# Substitutions in a minibinder against holo-[acyl-carrier-protein] synthase

The target was holo-[acyl-carrier-protein] synthase from Halarsenatibacteraceae.

Target sequence: MIIGHGVDIVEIARVENILNRFPDRFMSRVFTEEEKKYCRNQVVPAESFSARLAAKEAVYKALSPEIDILYWQEIEVVCFPEQIGIPKLKLRGETENLEKRLGIKNWHLSLSHEREYAAASVIAEGGD

Starting binder sequence: MTEFEKLSKEEAKEVLEKFKKAGLKRYNLLKLLEKYGDYVPIEEILDFGPGFEAYVVGDEEEILVFYIFFPKSGKGNRVRVKKSDRQ

Modelled complex:
Amino acid sequence: MIIGHGVDIVEIARVENILNRFPDRFMSRVFTEEEKKYCRNQVVPAESFSARLAAKEAVYKALSPEIDILYWQEIEVVCFPEQIGIPKLKLRGETENLEKRLGIKNWHLSLSHEREYAAASVIAEGGD
Amino acid sequence: MTEFEKLSKEEAKEVLEKFKKAGLKRYNLLKLLEKYGDYVPIEEILDFGPGFEAYVVGDEEEILVFYIFFPKSGKGNRVRVKKSDRQ
Repeated sequence: MIIGHGVDIVEIARVENILNRFPDRFMSRVFTEEEKKYCRNQVVPAESFSARLAAKEAVYKALSPEIDILYWQEIEVVCFPEQIGIPKLKLRGETENLEKRLGIKNWHLSLSHEREYAAASVIAEGGD
Repeated sequence: MTEFEKLSKEEAKEVLEKFKKAGLKRYNLLKLLEKYGDYVPIEEILDFGPGFEAYVVGDEEEILVFYIFFPKSGKGNRVRVKKSDRQ
């Protein structure tokens, strides 16, 4: 059962500028330490950061209107080294509690970037 | 000086209507930080999470005022910032 879906697109150059200007005040508040570690190791870090920002916005769109506040750090994009680079969503804290209350059992995440833009698509799937 | 105030839903609706009728520019997170990042209290704004829309008044004044709205819940916040405190 599909409970929600969301999509978001961001301009990579804009995200890169903001990351450079506010590394502590923005980057460290939006992205987890693991996300920063992964993204900084990519050939073009700004593309990976941008896709993750889009993913967090897409999660918000998939879960509204049942929420007032969602926490950036509680929405984490994980890439396991052994899993051929397929990204997964992990929710934590209060956002995970909301996930459970809504009956969400699985998230489906797709990330893409091309030239100037990065995008994320998410589907929240419930059980029986 | 940074002053935060939660608006009642009624006040938030009234203010938002005024801003839309006046044609004020609507800011998402990235555009807000791009133009006002040196002044906006980024830490507190990010505590509101994704999905807000912002409006800014007082750009030519000493006190800059950020209005942060969440369209789906109807909630709104007002944040007053003295420009000299942010330099």

All structures and outcomes below were computed, and none was confirmed by experiment.

## K31->Q + E34->D + E60->S + K72->S

Carrying K31->Q + E34->D + E60->S + K72->S, the binder formed a stronger predicted interaction than the starting design and became the baseline. In binder helix 2, D34 kept the salt bridge to target R14, adding another to target R21 and a hydrogen bond to target N17. Binder S72 gave up target P65, stayed against S64 and hydrogen-bonded to Y60, which binder F70 now also reached. Binder Q31 only grazed target R14, where lysine had rested, and position 60 remained outside the interface. No single substitution could be credited.

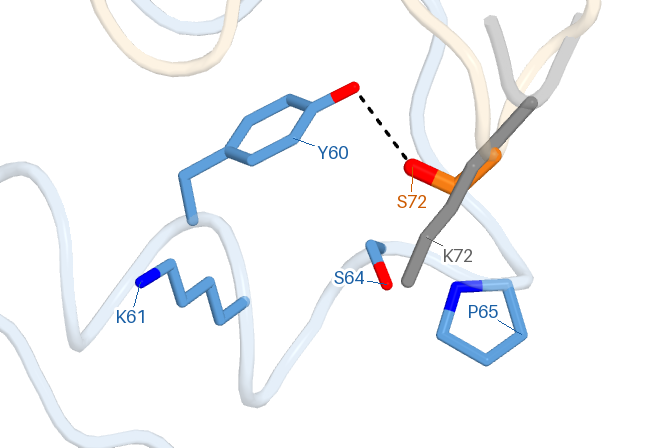
K72->S beside target Y60, S64 and P65, with the old side chain gray, the new one orange and target residues blue. The close-ups each come from a single predicted structure, whose polar contacts are dashed; some don't hold up in repeat predictions, and the text doesn't count them.

## P50->R

The P50->R variant, modelled with the target, was a far weaker binder than the baseline. Arginine kept the loop proline's contacts with target E57, Y60, L70 and W72 and added a salt bridge to E57. However, binder G51 lost its backbone hydrogen bond with target E57, and binder L30 and F70 lost target V15 and Y60, respectively. The new charge pair probably could not replace a loop shape set by proline.

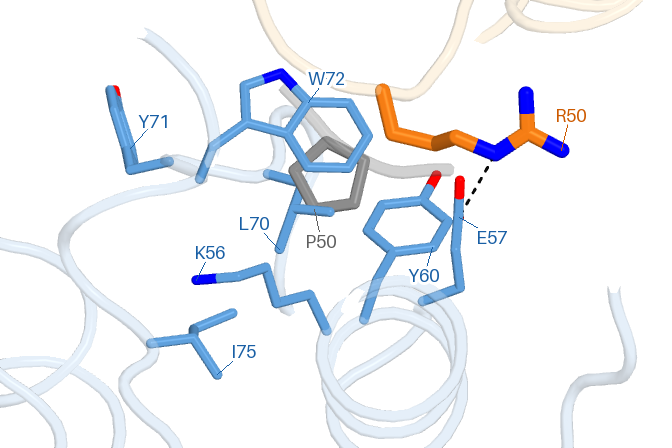
P50->R among target E57, Y60, L70 and W72.

## E43->D

Next to the baseline, the E43->D variant was predicted to bind worse. In binder helix 3, glutamate had lain against target R25 and R29 and formed a salt bridge with R25. Aspartate paired with R29 instead and kept the backbone hydrogen bond there, but lost the packing against both arginines. Side-chain length apparently mattered even with the charge conserved.

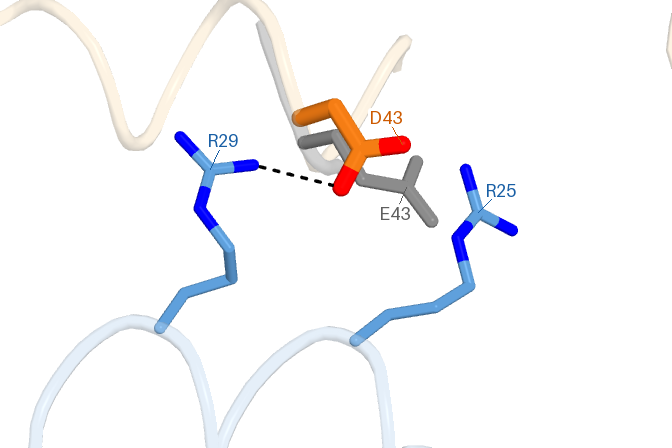
E43->D with target R25 and R29.

## Q31->E

With Q31->E, the predicted interaction matched that of the baseline, and the substitution was not kept. Both side chains only skimmed target R14, suggesting that a nearby opposite charge offered little without a close pairing.

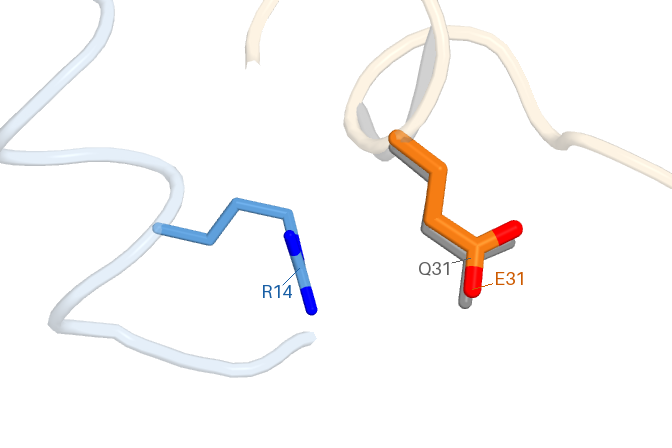
Q31->E near target R14.

## I42->Y

In the modelled complex, I42->Y gave a much weaker binder than the baseline. Isoleucine in binder helix 3 had rested against target F22 and R25, whereas tyrosine retained only R25. Binder E43 also stopped packing against target R25, and binder F70 against target Y60. The larger, flat ring probably fitted this patch less well than a compact aliphatic group.

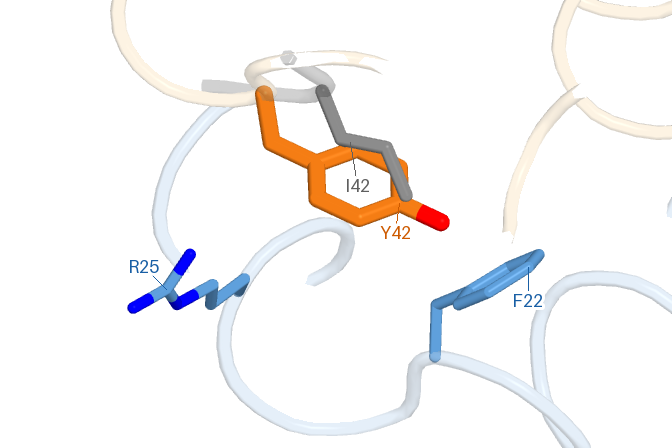
I42->Y beside target F22 and R25.

## K9->P + D34->E + K75->Q + V81->I

The K9->P + D34->E + K75->Q + V81->I variant was predicted to bind about as well as the baseline, which was retained. Binder E34 kept the salt bridge to target R14 but lost the one to R21 and the hydrogen bond to N17. Binder L30 lost target I18, while binder Q75 settled against target I69, which lysine had only brushed. Binder positions 9 and 81 lay outside the interface. Either the extra bonds of aspartate were dispensable or the other substitutions compensated.

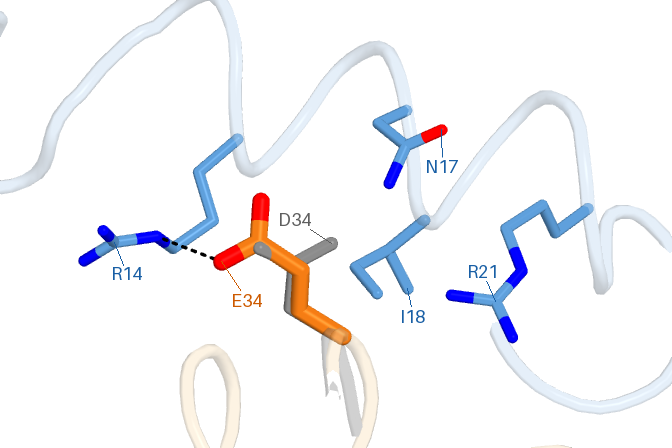
D34->E with target R14, N17, I18 and R21.

## L30->D + L33->Y + D38->Y + G51->H

Carrying L30->D + L33->Y + D38->Y + G51->H, the binder had a far weaker predicted interaction than the baseline. It could not be placed reliably, so its new contacts were unknown. Previously, the two leucines had covered a largely hydrophobic target patch including V10, V15, I18, F26 and L53. Binder D38 had paired with target R21, and binder G51 had hydrogen-bonded to target E57. Burying a charge at position 30 was a plausible but unisolated cause.

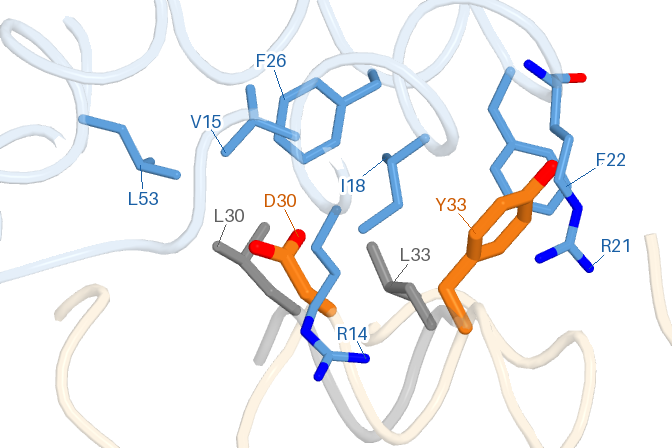
L30->D + L33->Y laid onto the earlier design's pose, with target V15, I18, F26 and L53.

## N28->D

The N28->D variant was modelled as a far weaker binder than the baseline, and its position on the target was uncertain. Binder N28, in a loop just before helix 2, had made no consistent contact with the target, so the contacts did not explain this result.

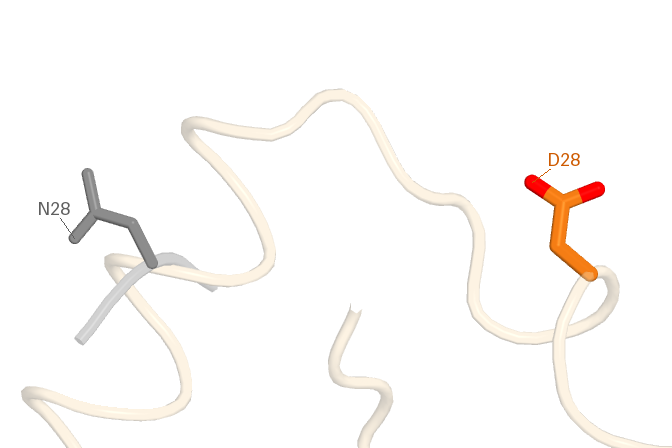
N28->D laid onto the earlier design's pose, with no target residue close enough to be drawn.

## L29->Y + D34->S + L46->I + K75->P

Relative to the baseline, L29->Y + D34->S + L46->I + K75->P was expected to bind worse. Binder Y29 kept target W72 and added E57, but binder S34 lacked the salt bridges to target R14 and R21 and the hydrogen bond to N17. Binder I46 lost target V30, and binder P75 lost a marginal contact with the target. Binder F70 also left target Y60, and binder R86 approached the like-charged target R25. Poorer charge pairing and poorer packing may both have contributed.

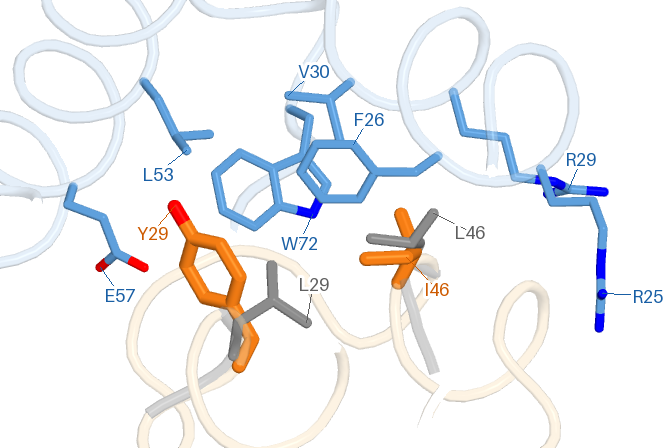
L29->Y + L46->I among target F26, R29, V30, E57 and W72.

## P50->D

With P50->D, the computed interaction was much weaker than that of the baseline. Aspartate lost target E57, Y60 and L70, retaining only W72. Binder L30 exchanged target V10 and V15 for F26, and binder L46 lost its backbone hydrogen bond with target W72. Repulsion from target E57 was possible, but since arginine had also fared badly, loss of the rigid, nonpolar proline ring was the simpler inference.

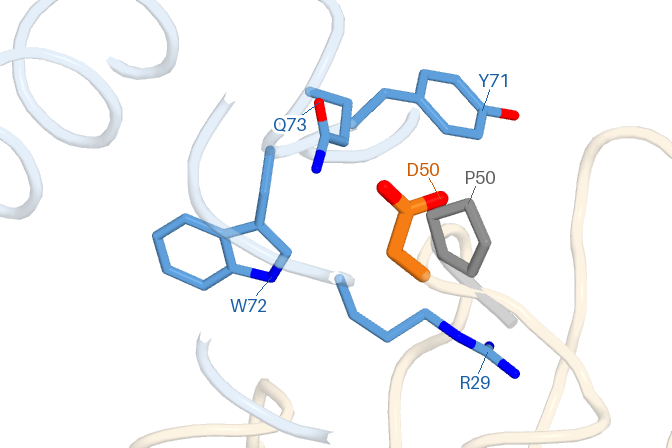
P50->D with target R29, Y71, W72 and Q73, the old binder laid onto the new pose.

## S73->V

Modelled with the target, the S73->V variant appeared to be a weaker binder than the baseline. The loop serine had lightly contacted target I67 and D68. Valine lay against D68, and binder F70 lost target Y60. A branched, nonpolar group may have been ill suited to a loop facing an acidic residue.

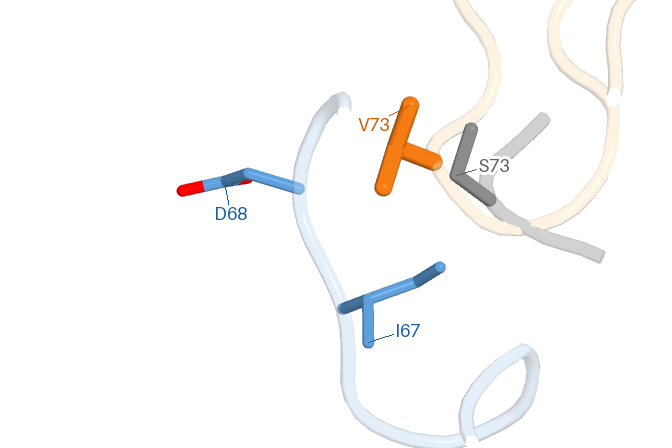
S73->V beside target I67 and D68.

## K9->L + L33->W + D34->R + L46->I

Compared with the baseline, K9->L + L33->W + D34->R + L46->I was predicted to bind far worse, and in a different orientation. Binder R34 left target R14, N17 and R21 for a salt bridge with target D8, near the like-charged K61. Binder W33 lost target F26 and lay against R14, V15 and I18. Binder I46 retained only target R29, and position 9 stayed outside the interface. Charge reversal beside the target arginines and added bulk at position 33 may together have displaced the binder.

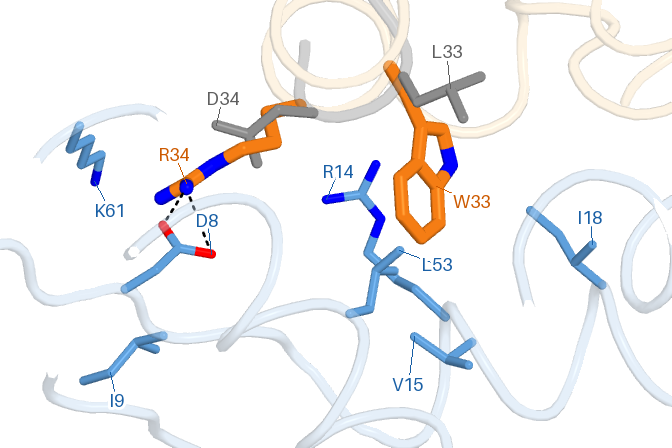
L33->W + D34->R with target D8, R14, V15, I18 and K61, the old binder laid onto the new pose.

## S72->N

Carrying S72->N, the binder formed a predicted interaction comparable to that of the baseline, and serine was retained. Serine had hydrogen-bonded to target Y60 and rested against S64, whereas asparagine made packing contacts and hydrogen bonds with both. Either small polar side chain seemed adequate in this binder loop.

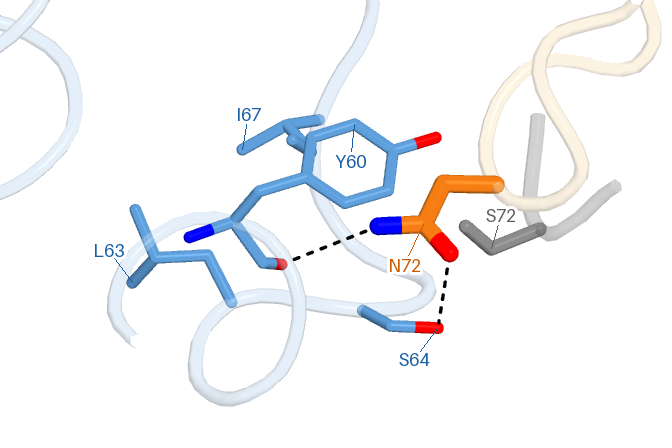
S72->N among target Y60, L63, S64 and I67.

## L29->E

The modelled L29->E variant was a much weaker binder than the baseline. Leucine in helix 2 had lain against target W72, while glutamate hydrogen-bonded to it and formed a salt bridge with target R29. The binder shifted, and its L30 left target V10, R14 and V15 for F26. New hydrogen bonds, from binder R26 to target Y60 and binder N28 to target E57, apparently did not offset the lost packing.

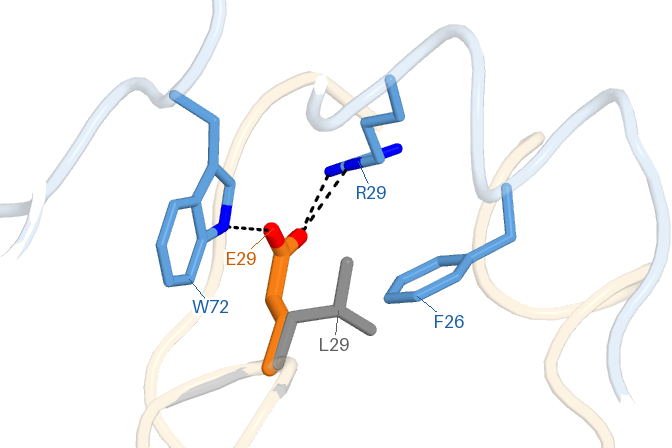
L29->E with target F26, R29 and W72, the old binder laid onto the new pose.

## G37->I

Next to the baseline, the G37->I variant was predicted to bind far worse. Glycine in binder helix 2 had only just reached target R21 and F22, whereas isoleucine pressed against both and I18. The binder moved, its L30 losing target V15 and I18 and its D34 losing the backbone hydrogen bond with target R21. Glycine probably allowed a close approach that the bulky side chain obstructed.

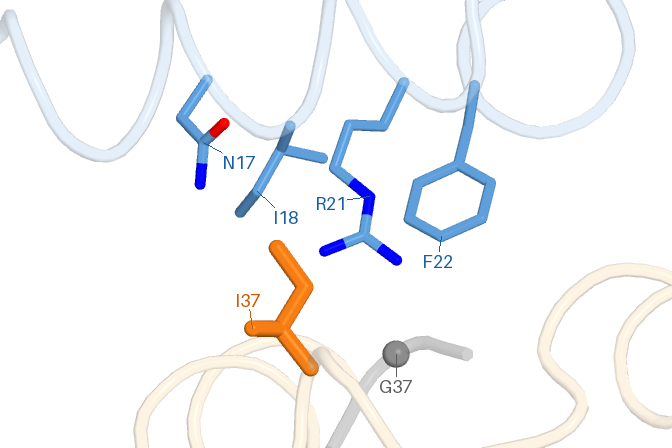
G37->I beside target N17, I18, R21 and F22.

## L30->M + D38->S + E44->N + K75->M

With L30->M + D38->S + E44->N + K75->M, the computed interaction was far weaker than that of the baseline, and no dependable binding geometry emerged. The variant altered binder L30, which had sat in the hydrophobic patch around target V15, and removed the charge that paired binder D38 with target R21. Binder E44 and K75 had made little or no target contact. Positions 30 and 38 were therefore the likelier causes, though neither was tested alone.

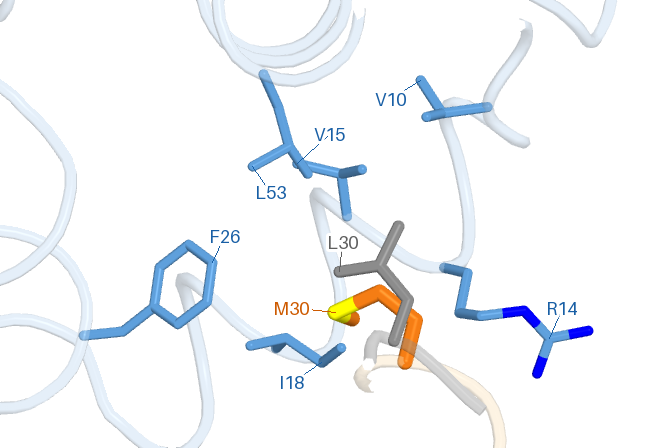
L30->M laid onto the earlier design's pose, with target V10, V15, I18 and L53.

## F70->N

The F70->N variant, modelled with the target, was a stronger binder than the baseline and replaced it. In binder strand 3, phenylalanine had contacted target Y60, whereas asparagine lay against target I69. Binder S72 gained a backbone hydrogen bond with target Y60, and binder L29 and L46 gained packing against target F26 and W72, respectively. Binder D47 lost a salt bridge to target R29. The smaller side chain may have let the adjacent loop settle closer. The result also suggested that losing the ring's contact with target Y60 had not itself caused the earlier declines.

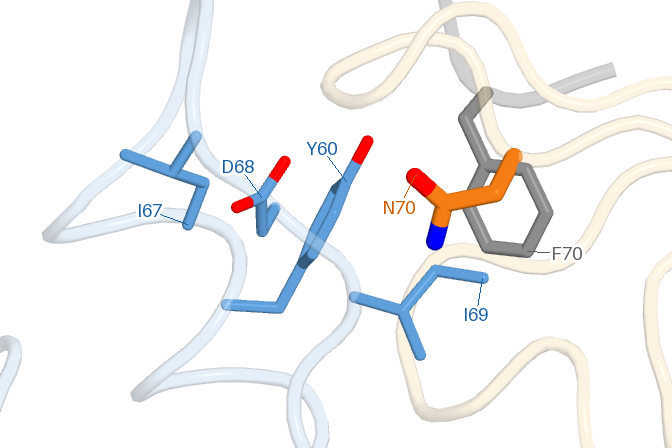
F70->N with target Y60, I67, D68 and I69.

## Final design

The best design carried K31->Q + E34->D + E60->S + F70->N + K72->S. It was predicted to bind far better than the starting design, and its interface was modelled with confidence.

Final binder sequence: MTEFEKLSKEEAKEVLEKFKKAGLKRYNLLQLLDKYGDYVPIEEILDFGPGFEAYVVGDSEEILVFYIFNPSSGKGNRVRVKKSDRQ

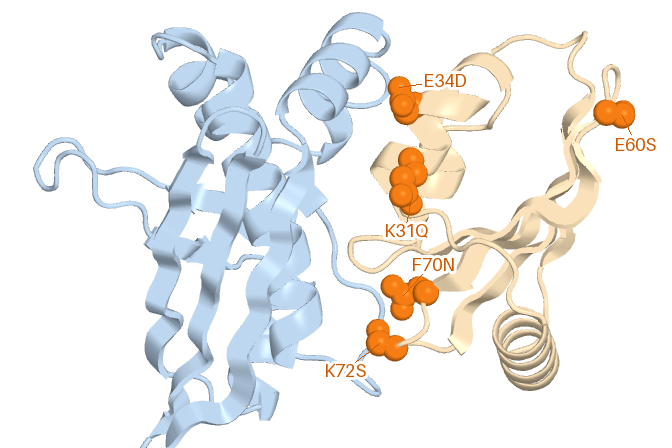
The whole final complex, with the target pale blue, the binder pale orange and side chains that differ from the start as orange spheres.

## What the predictions favored

The predictions favored a closely fitted aliphatic core. Binder L30 and L33 covered the target patch of V10, V15, I18, F26 and L53, binder L29 and L46 met target F26 and W72, and binder I42 met target F22. Proline was preferred at binder position 50, against target Y60, L70 and W72, and glycine at position 37, where space appeared limited.

Around this core, they favored acidic side chains facing the target's arginines: aspartate or possibly glutamate at binder position 34 for target R14, aspartate at 38 for target R21, and glutamate at 43 for target R25. Near target Y60 and the target loop from S64 to I69, they favored small polar residues, namely asparagine at binder position 70, serine or asparagine at 72, and serine at 73. Binder position 31 accepted glutamine or glutamate.

The predictions disfavored glutamate at binder position 29, either charge at 50, added bulk at 37 or 42, a shorter acid at 43 and valine at 73, as well as aspartate at 28 for reasons that remained unclear. New salt bridges brought no net predicted benefit when they came at the expense of existing packing.